# Design review: an antibody Fv against a cupin type-2 domain-containing protein

The starting design was an antibody Fv that sat with both chains against the helices and loops of a cupin type-2 domain-containing protein.

Target: MSGIRTDFAPVLTRGAEAETTSDPSSTMTLLADSETTGGLLTCYRSTFAEGAVGAPAHYHTRAAEMFHVIDGSLRVLLGEAVTVLNAGDFLLVPPHTPHAFAAAPGCTADVLFTFTPGMARFDYLRLLGRVMRGEAGFEEIKASSERFDNHYVDSPAWNAALAAG

Starting design: VH: EVQLVQSGPEVKKPGASIKVSCRASGYFSYFYVITWVRQAPGQGLEWMGWIFFLYGSSNSAQKFQGRVTMTTDTSTSTAYMEVRSLRSDDTAVYYCARLWDPDDKDDYFEYWGQGTLVTVSS VL: DIVMTQSPLSLPVTLGQPASISCRSSRGLDNDDGDNYLNWFQQRPGQSPRRLIHNANKRFSGVPDRFSGSGSRTDFTLKISRVEAEDVGVYYCMQGLKAVYTFGQGTKVEIK

The predicted pose of the binder on its target:
């Protein structure tokens, strides 16, 4: 019976030494990417300012995405429904499932994100930061969807929720 | 099927301010970045800046920094671009546009407003 | 920032004949994956602009196949294989490498 990898080294990332990247509404602390974990997982932590909007509606084809809320509250689109995660809550989003997230109205959020199996995720997050600073273009993000396994979709339910505040 | 409808033409005196509106109708996705471009009479296109509609995050061309403010109002689906301390060389048609679409499938989501003529004269 | 230089700035053309517009950028618009982040826009008289080409050679949906883009790095070309009367207008290149966008000066295409 195959399935469990045995050829990886322990990964320790000290929070004080971890790389960070920011956009205007959040700071991401990069803990472990797929290459470092031998493809087992990718993990980073995001802190959202009050009212910050996070990722748009999208899905992944080759990884599940896990949310663990450390503090505050996160509003999440799952498929066509919107729900709220509070501190201590855990959510697993399977592949091919549209999702989006933002700090819940009037709240901050502090969230651990994990992908399994791992994705080459840190380069995408770095690219997004560069685009926000005008150091890269939106065309590169669009061209990268297959490379980073990010597939953006329209979500009327999510757009309506964000517009309502 | 997004349409971008801009406010009507305006005449202003030097030193005044102008606030051009750009109302989106129909559906917006998360990566709806509103781009502002102007065109002086007989001249080419000049990028002014962009703003993320839902986040309010923006970036602008260096020559406009300090004079241009871009904002959004999600309750009315409207983006705004304000130019302060107007000069005669700010006379132009001002366009809002959505030039980028995250959808993997096609480019049919490029939309331009109809343009707003702003005339700055004594 | 990235300076985009078009040539010629004025292009009188004969109906049915080919036309060619050049665009040069002050730095490479390519990436390691072979993309070239250059766009071509058309502005017909009295109308808002529209994009014809992205990524140097990819036509936008609804753009006739008589329009083609080519080039890489710093040198790019827009070609119209057979000019039609509706092709009158001003054509602009725009770099998409950085989200602090810049346009070329424009090339005015007129029927002579």
């Amino acid at each position: 019976m195959s399935g469990i990898r045995t050829d990886f080294a322990p990964v320790l990332t000290r929070g004080a030494e971890a790389e960070t990247t920011s956009d205007p509404s959040s700071t991401m602390t990069l803990l472990a990417d797929s290459e470092t974990t031998g493809g087992l997982l990718t993990c980073y932590r995001s802190t959202f300012a009050e009212g910050a909007v996070g990722a748009p509606a999208h899905y992944h084809t080759r990884a599940a995405e896990m949310f663990h809320v450390i503090d505050g509250s996160l509003r999440v689109l799952l498929g066509e429904a919107v729900t709220v995660l509070n501190a201590g809550d855990f959510l697993l989003v399977p592949p091919h499932t549209p999702h989006a997230f933002a700090a819940a109205p009037g709240c901050t959020a502090d969230v651990l994100f994990t992908f399994t199996p791992g994705m080459a995720r840190f380069d995408y997050l770095r690219l997004l930061g560069r685009v926000m600073r005008g150091e890269a273009g939106f065309e590169e993000i669009k061209a990268s969807s297959e490379r980073f396994d990010n597939h953006y979709v329209d979500s009327p339910a999510w757009n309506a929720a964000l517009a309502a505040g | 099927e997004v349409q971008l409808v801009q406010s009507g033409p305006e005449v202003k005196k030097p030193g005044a301010s102008i606030k051009v509106s750009c109302r989106a109708s129909g559906y917006f996705s998360y990566f709806y970045v509103i781009t502002w471009v102007r065109q002086a009479p007989g001249q080419g296109l000049e990028w002014m800046g962009w703003i993320f509609f839902l986040y309010g995050s923006s970036n602008s061309a260096q020559k406009f920094q300090g004079r241009v403010t871009m904002t959004t109002d999600t309750s009315t689906s409207t983006a705004y671009m304000e130019v302060r301390s107007l000069r005669s060389d700010d006379t132009a048609v001002y366009y809002c546009a959505r030039l980028w679409d995250p959808d993997d499938k096609d480019d049919y989501f490029e939309y331009w407003g109809q343009g707003t003529l702003v005339t700055v004269s004594s | 920032d990235i300076v985009m230089t078009q040539s010629p700035l004025s292009l009188p053309v004969t109906l049915g004949q080919p036309a060619s517009i050049s665009c040069r950028s002050s730095r490479g618009l390519d990436n390691d994956d072979g993309d070239n982040y250059l766009n071509w826009f058309q502005q017909r008289p009295g109308q808002s602009p529209r994009r014809l080409i992205h990524n140097a050679n990819k036509r936008f949906s609804g753009v006739p196949d008589r329009f083609s883009g080519s080039g890489s790095r710093t040198d790019f070309t827009l070609k119209i294989s057979r000019v039609e009367a509706e092709d009158v207008g001003v054509y602009y290149c725009m770099q998409g490498l950085k989200a602090v966008y810049t346009f070329g000066q424009g090339t005015k295409v007129e029927i002579k």

All structures and binding outcomes here were predicted, and none was measured. Numbering is sequential along each chain and follows no antibody scheme. Binder residues are marked heavy-chain or light-chain, and all others belong to the target.

The interface centred on target F138, which was surrounded by heavy-chain V33, W50, F52 and W100 and light-chain A99 and Y101. Beside it, light-chain L97 and A99 formed backbone-to-backbone hydrogen bonds with target G137 and A136, respectively. Light-chain Y37 lay against target E139 and E140, and light-chain D33 formed a salt bridge with target R147. The heavy chain also covered a patch around target V53, P56 and Y152, with heavy-chain D103 near target D154.

## 1. Heavy-chain F52K + light-chain D35E

The predicted verdict on heavy-chain F52K + light-chain D35E was greatly reduced binding relative to the start. The phenylalanine, in CDR-H2, had rested against target M132 and F138, while the aspartate only grazed target A143. The mutant could not be placed reliably on the target. Burying a lysine among nonpolar side chains is a plausible cause, though the substitutions were not separated.

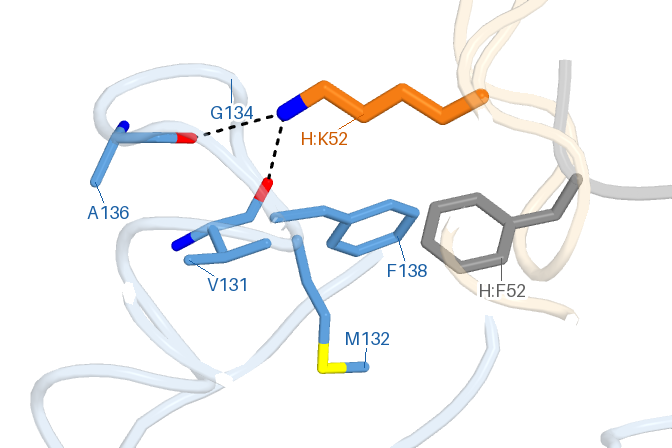
Heavy-chain F52K is shown near target M132 and F138, with the old side chain gray, the new one orange and target residues blue. In every panel, a dashed line is a polar contact in that particular model; the description keeps to bonds found in a majority of the models.

## 2. Heavy-chain Y27L + light-chain L97W

Heavy-chain Y27L + light-chain L97W gave a large loss of predicted affinity. The tyrosine had lain against target D154 and P156, whereas the new leucine only brushed D154 and N159. In CDR-L3, the tryptophan found no lasting partner, and the backbone bond to target G137 disappeared.

The binder shifted, gaining CDR-H2 contacts around target M132, but light-chain A99 lost its bond to target A136, and light-chain A99 and Y101 both left target F138. The new contacts apparently did not make up for displacing CDR-L3.

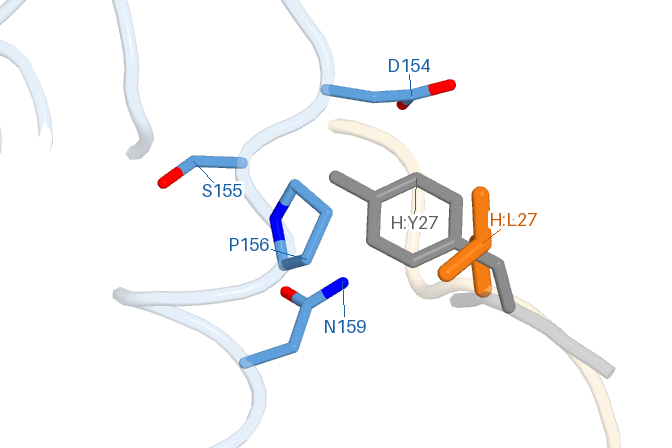
Heavy-chain Y27L is shown with target D154, P156 and N159.

## 3. Light-chain K98P + V100P

In the light-chain K98P + V100P mutant, the binder's predicted hold on the target was far weaker. The lysine had skimmed the target loop from G134 to G137, and the valine had rested on G134. No dependable arrangement of the complex emerged afterwards. Proline restricts the backbone and removes an amide hydrogen, so it may have distorted the stretch of CDR-L3 that paired with this loop.

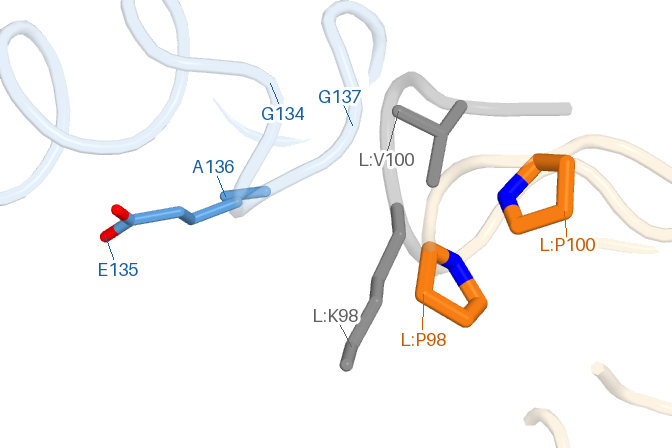
Light-chain K98P + V100P is shown with target G134, E135, A136 and G137.

## 4. Light-chain D33S

The modelled grip of the light-chain D33S mutant neither tightened nor loosened appreciably. Serine gave up the CDR-L1 salt bridge with target R147 and found no stable replacement, while heavy-chain Y30 picked up target D23 and P24. Either the bridge contributed little or the new contacts offset its loss. The starting design remained the best design so far.

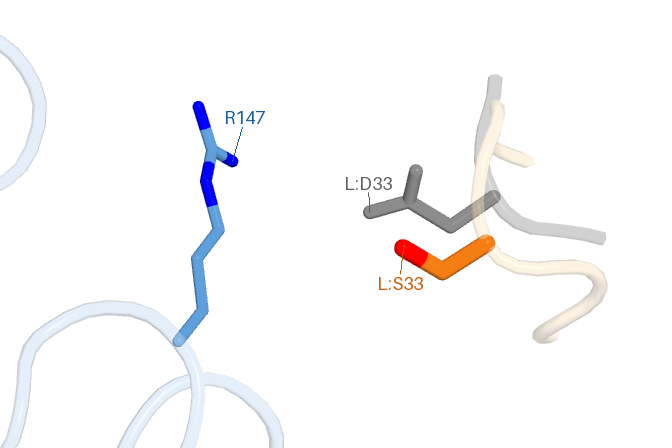
Light-chain D33S is shown with target R147.

## 5. Heavy-chain F31Y + S57V

Versus the best design so far, heavy-chain F31Y + S57V was predicted to bind better, and both substitutions were carried forward. In CDR-H1, the phenylalanine had contacted target P56 and Y152, and the tyrosine kept P56. In CDR-H2, the serine had hardly reached target P24, whereas valine settled against both P24 and M132. Heavy-chain Y30 also gained target A163.

Valine's nonpolar branches suit proline and methionine neighbours, which may explain the gain, but neither substitution was tested alone.

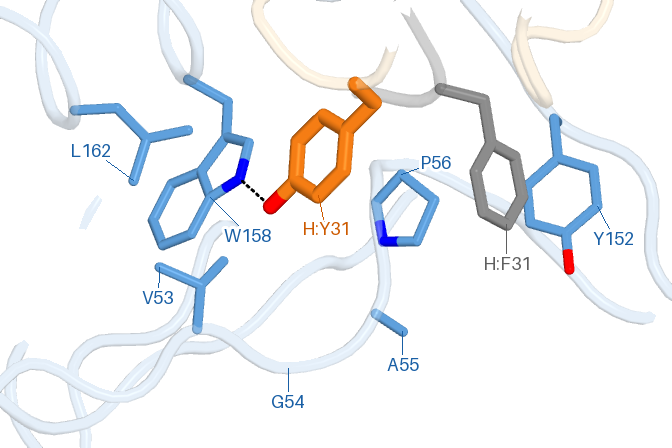
Heavy-chain F31Y is shown with target V53, P56, Y152, W158 and L162.

## 6. Light-chain G96R

As for light-chain G96R, it was predicted to bind the target much more loosely. The glycine had made only glancing contact with target G137 and E139. Arginine formed a salt bridge with E139, which heavy-chain W100 now touched too, but light-chain Y37 lost target E140 and heavy-chain Y30 lost target A163. Although the charges were complementary, this CDR-L3 position may need glycine's small size or backbone freedom.

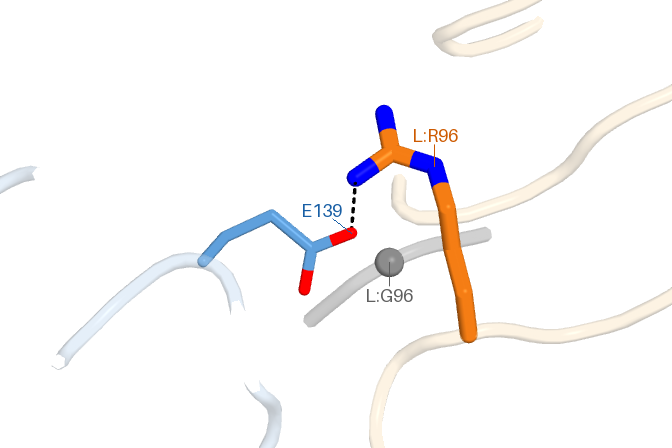
Light-chain G96R is shown with target E139.

## 7. Heavy-chain V33M + K105R

The computed verdict on heavy-chain V33M + K105R was essentially unchanged binding, and the pair was not kept. Methionine met target F138 as valine had. The lysine's faint contact with target K142 vanished with arginine, and heavy-chain W100 lost target I141. The rim of the pocket around F138 appeared to tolerate a longer, flexible nonpolar side chain.

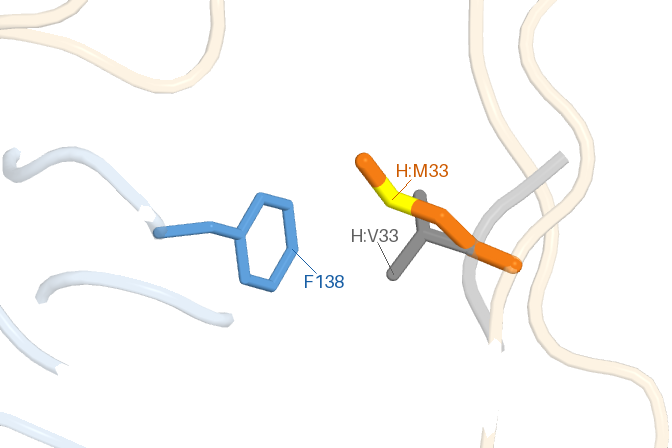
Heavy-chain V33M is shown with target F138.

## 8. Heavy-chain F28H + P102M

Heavy-chain F28H + P102M left predicted affinity near parity and was not adopted. The phenylalanine's backbone hydrogen bond to target N159 gave way to marginal histidine contacts with D154 and N159. In CDR-H3, methionine reached target I141 and Y152, where proline had only grazed Y152. Light-chain N39 gained a hydrogen bond to target E139, and heavy-chain Y30 lost target A163. The gains and losses may have cancelled.

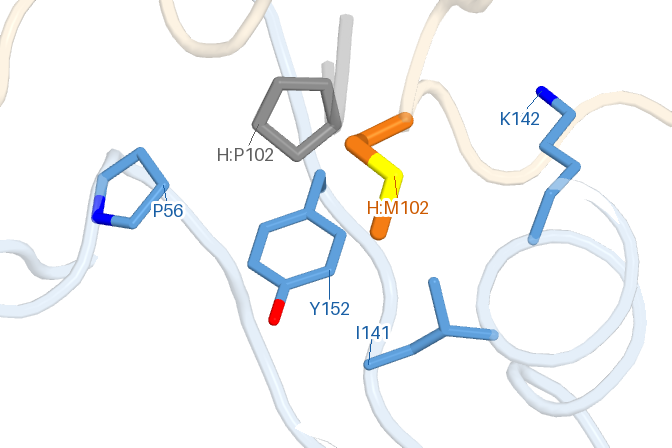
Heavy-chain P102M is shown with target P56, I141, K142 and Y152.

## 9. Heavy-chain Y31I

In the heavy-chain Y31I mutant, the predicted hold on the target was about the same, so tyrosine stayed. Isoleucine preserved the contact with target P56. Heavy-chain Y55 replaced heavy-chain V57 against target M132, light-chain N39 bonded to target E139, and heavy-chain Y30 lost target A163. Covering P56 with nonpolar surface seemed sufficient here, without a ring or hydroxyl.

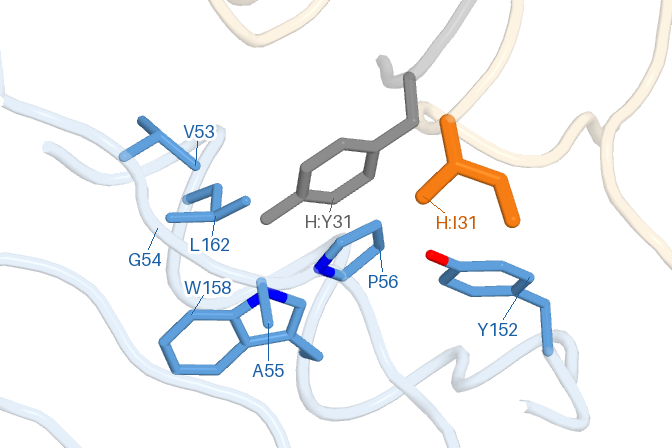
Heavy-chain Y31I is shown with target V53, P56, Y152, W158 and L162.

## 10. Heavy-chain V33I + D104G

The modelled grip of the heavy-chain V33I + D104G mutant loosened. Isoleucine retained valine's contact with target F138. In CDR-H3, the aspartate's backbone pairing with target Y152 was replaced by a bond from the glycine backbone to target K142.

Heavy-chain W100 lost its hydrogen bond to the F138 backbone and its contact with target I141, and heavy-chain V57 left target M132. New contacts to target E139 evidently did not compensate. Either a more flexible loop or a bulkier branched residue in the pocket could have unsettled the tryptophan.

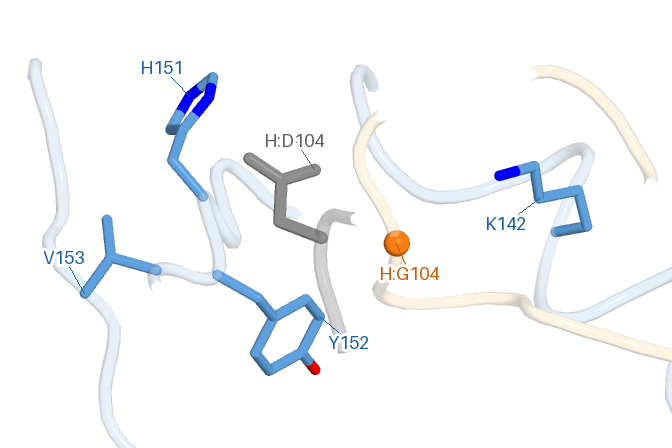
Heavy-chain D104G is shown with target K142, H151, Y152 and V153.

## 11. Light-chain Y101D

Versus the best design so far, light-chain Y101D was predicted to bind about equally well, and it was not retained. The tyrosine had touched target F138, whereas aspartate made no consistent contact. Light-chain H54 gained a hydrogen bond to target E139. So drastic a change with so little effect suggested that this ring was a dispensable part of the pocket.

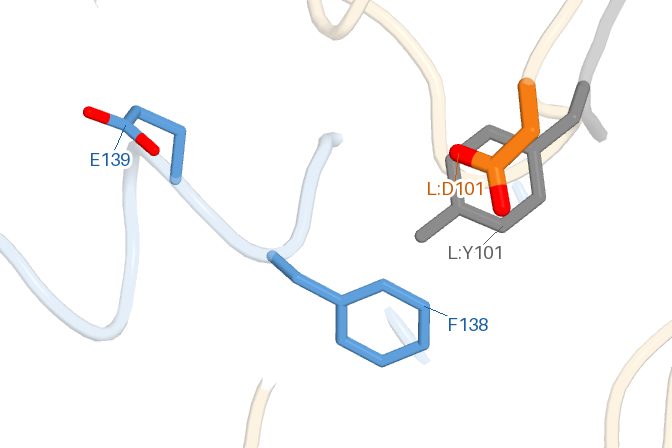
Light-chain Y101D is shown with target F138 and E139.

## 12. Light-chain Y37R + A99V

With light-chain Y37R + A99V, the Fv was predicted to bind far more loosely. The tyrosine had lain across target E139 and E140, and arginine kept E139 while forming a salt bridge with E140. Valine kept alanine's contact with target F138 and reached G134, but the backbone bond to A136 was gone, and light-chain V100 lost target G134. The added bulk may have pried CDR-L3 out of register, although the arginine could share the blame.

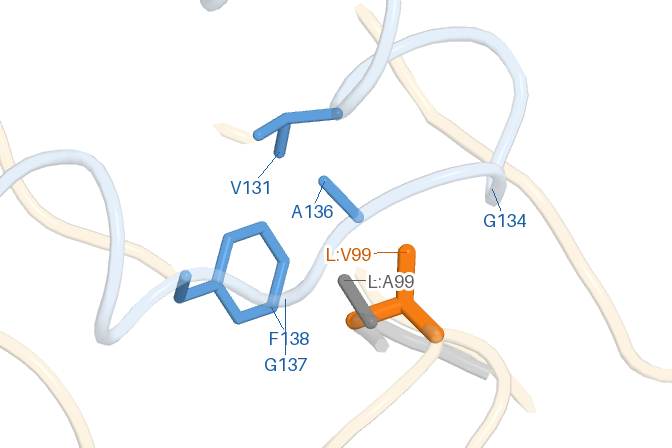
Light-chain A99V is shown with target G134, A136 and F138.

## 13. Heavy-chain D103F

The predicted verdict on heavy-chain D103F was improved binding, and it joined heavy-chain F31Y + S57V in the best design so far. The aspartate had bonded through its backbone to target K142, but its negative charge sat close to target D154. Phenylalanine instead nestled against target P56, Y152, V153 and D154, while light-chain Y101 slipped away from target F138.

This lone CDR-H3 substitution probably helped both by removing charge repulsion and by covering a largely nonpolar patch.

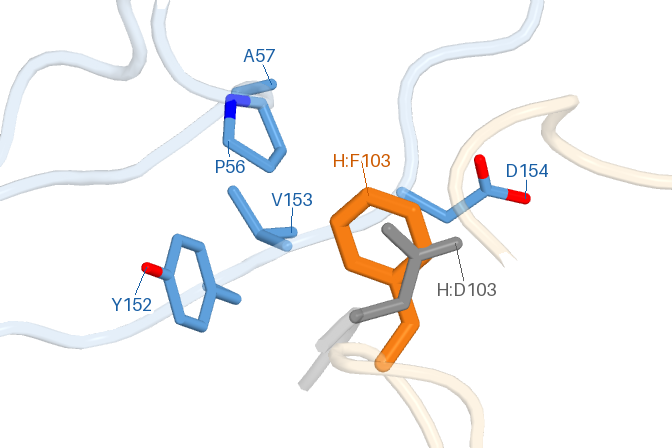
Heavy-chain D103F is shown with target P56, Y152, V153 and D154.

## 14. Light-chain K98P

Light-chain K98P produced a large loss of predicted affinity. Proline sat against target A136, where lysine had only skimmed the loop. Elsewhere, heavy-chain W50 and N59 lost target M132, although heavy-chain Y55 gained it, and light-chain R51 lost a salt bridge with target E139. This proline was thus damaging even without its partner from mutant 3, perhaps because a constrained CDR-L3 altered how both chains were seated.

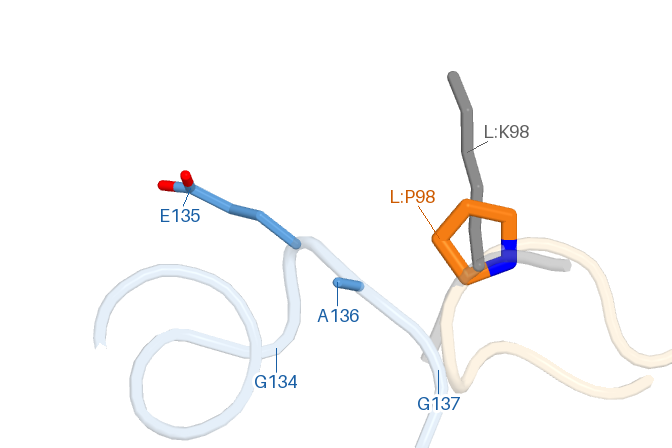
Light-chain K98P is shown with target G134, E135, A136 and G137.

## 15. Light-chain Y37L + A99V

In the light-chain Y37L + A99V mutant, the computed hold on the target was weaker. Leucine preserved tyrosine's contacts with target E139 and E140. Valine touched target G134, G137 and F138, but alanine's backbone bond to A136 again disappeared, as did the contact between light-chain V100 and G134. CDR-H3 gained hydrogen bonds to target K142 and H151, while heavy-chain N59 and P102 lost target M132 and Y152, respectively.

The repeated loss of the A136 bond cast suspicion on the valine, though it was never tested alone.

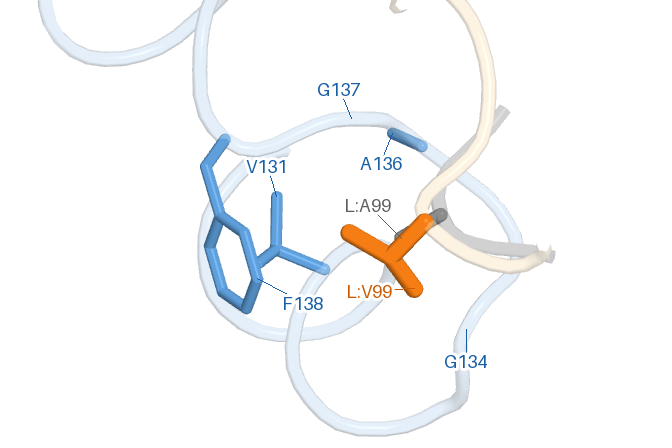
Light-chain A99V is shown with target G134, A136, G137 and F138.

## 16. Light-chain N31Y

The predicted grip of the light-chain N31Y mutant loosened. The CDR-L1 asparagine had scarcely reached target E140, and tyrosine made fuller contact with it. Heavy-chain V57 gained target D23, and light-chain Y101 regained target F138. These added contacts did not explain the decline.

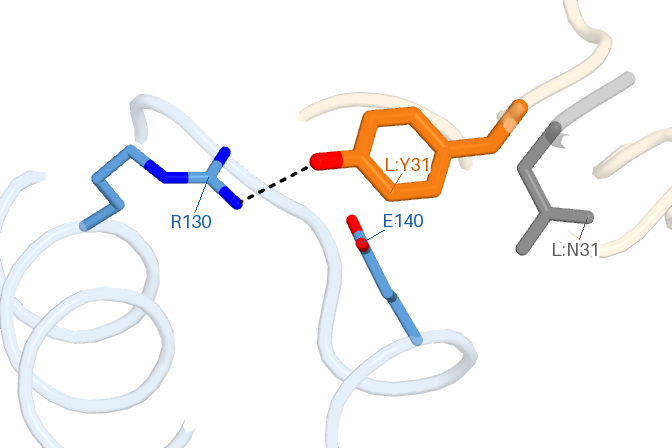
Light-chain N31Y is shown with target R130 and E140.

## 17. Heavy-chain N59F + light-chain Y101S

Versus the best design so far, heavy-chain N59F + light-chain Y101S was predicted to bind worse. Phenylalanine traded asparagine's hydrogen bond to the target M132 backbone for contact with G134, and serine dropped tyrosine's faint contact with target F138. Heavy-chain W50 lost target M132 and heavy-chain Y30 lost target N159, while light-chain N39 bonded to target E139. Since light-chain Y101 had been replaceable in mutant 11, disruption around M132 was the likelier, though unproven, cause.

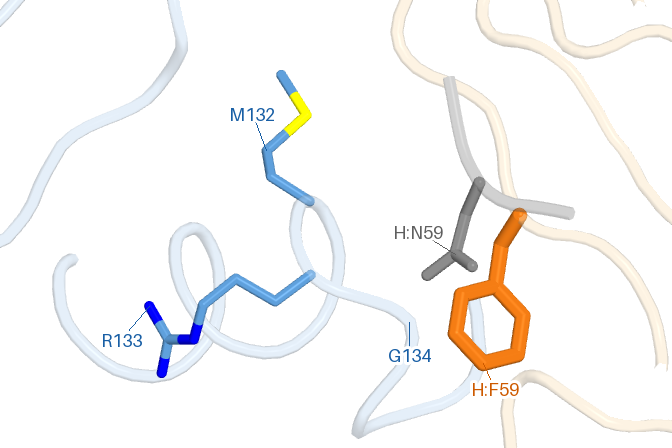
Heavy-chain N59F is shown with target M132, R133 and G134.

## The final design

The best design overall was mutant 13, carrying heavy-chain F31Y + S57V + D103F. It was predicted to bind far better than the start, and its interface was modelled with confidence.

Final design: VH: EVQLVQSGPEVKKPGASIKVSCRASGYFSYYYVITWVRQAPGQGLEWMGWIFFLYGVSNSAQKFQGRVTMTTDTSTSTAYMEVRSLRSDDTAVYYCARLWDPFDKDDYFEYWGQGTLVTVSS VL: DIVMTQSPLSLPVTLGQPASISCRSSRGLDNDDGDNYLNWFQQRPGQSPRRLIHNANKRFSGVPDRFSGSGSRTDFTLKISRVEAEDVGVYYCMQGLKAVYTFGQGTKVEIK

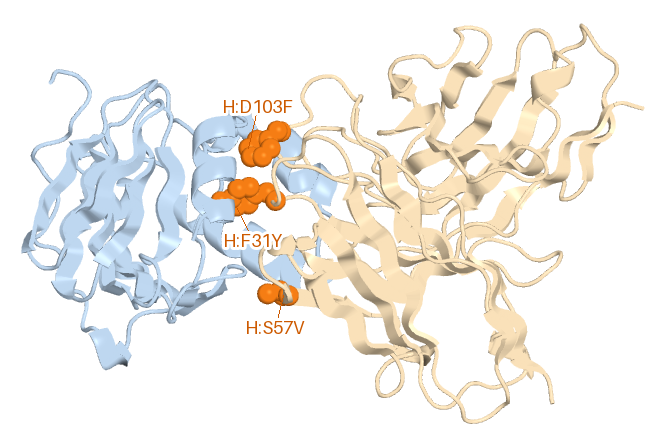
The whole final complex is shown with the target pale blue, the binder pale orange and the side chains that differ from the start as orange spheres.

## What this target wants from a binder

The predictions favored a nonpolar pocket around target F138 and M132, built from aromatic heavy-chain W50, F52 and W100, with valine or methionine at heavy-chain 33. Hydrogen bonds from heavy-chain N59 and W100 to the target backbone appeared worth preserving.

The predicted gains came from beyond that pocket. Phenylalanine was favored over aspartate at heavy-chain 103, facing target P56, Y152 and D154. Valine at heavy-chain 57, by target P24, was favored together with tyrosine at heavy-chain 31, where isoleucine served about as well.

In the light chain, the predictions favored leaving light-chain G96 through V100 intact, with the backbone paired to target A136 and G137. Light-chain D33 and Y101 were replaceable.

They disfavored proline at light-chain 98, arginine at light-chain 96 and tyrosine at light-chain 31. With less certainty, because these came in pairs, they also disfavored lysine at heavy-chain 52, glycine at heavy-chain 104 and extra bulk at light-chain 97 or 99. Mutants that added an arginine salt bridge to target E139 or E140 were predicted to bind far worse, so nonpolar fit and backbone pairing appeared to be better guides than added charge pairs.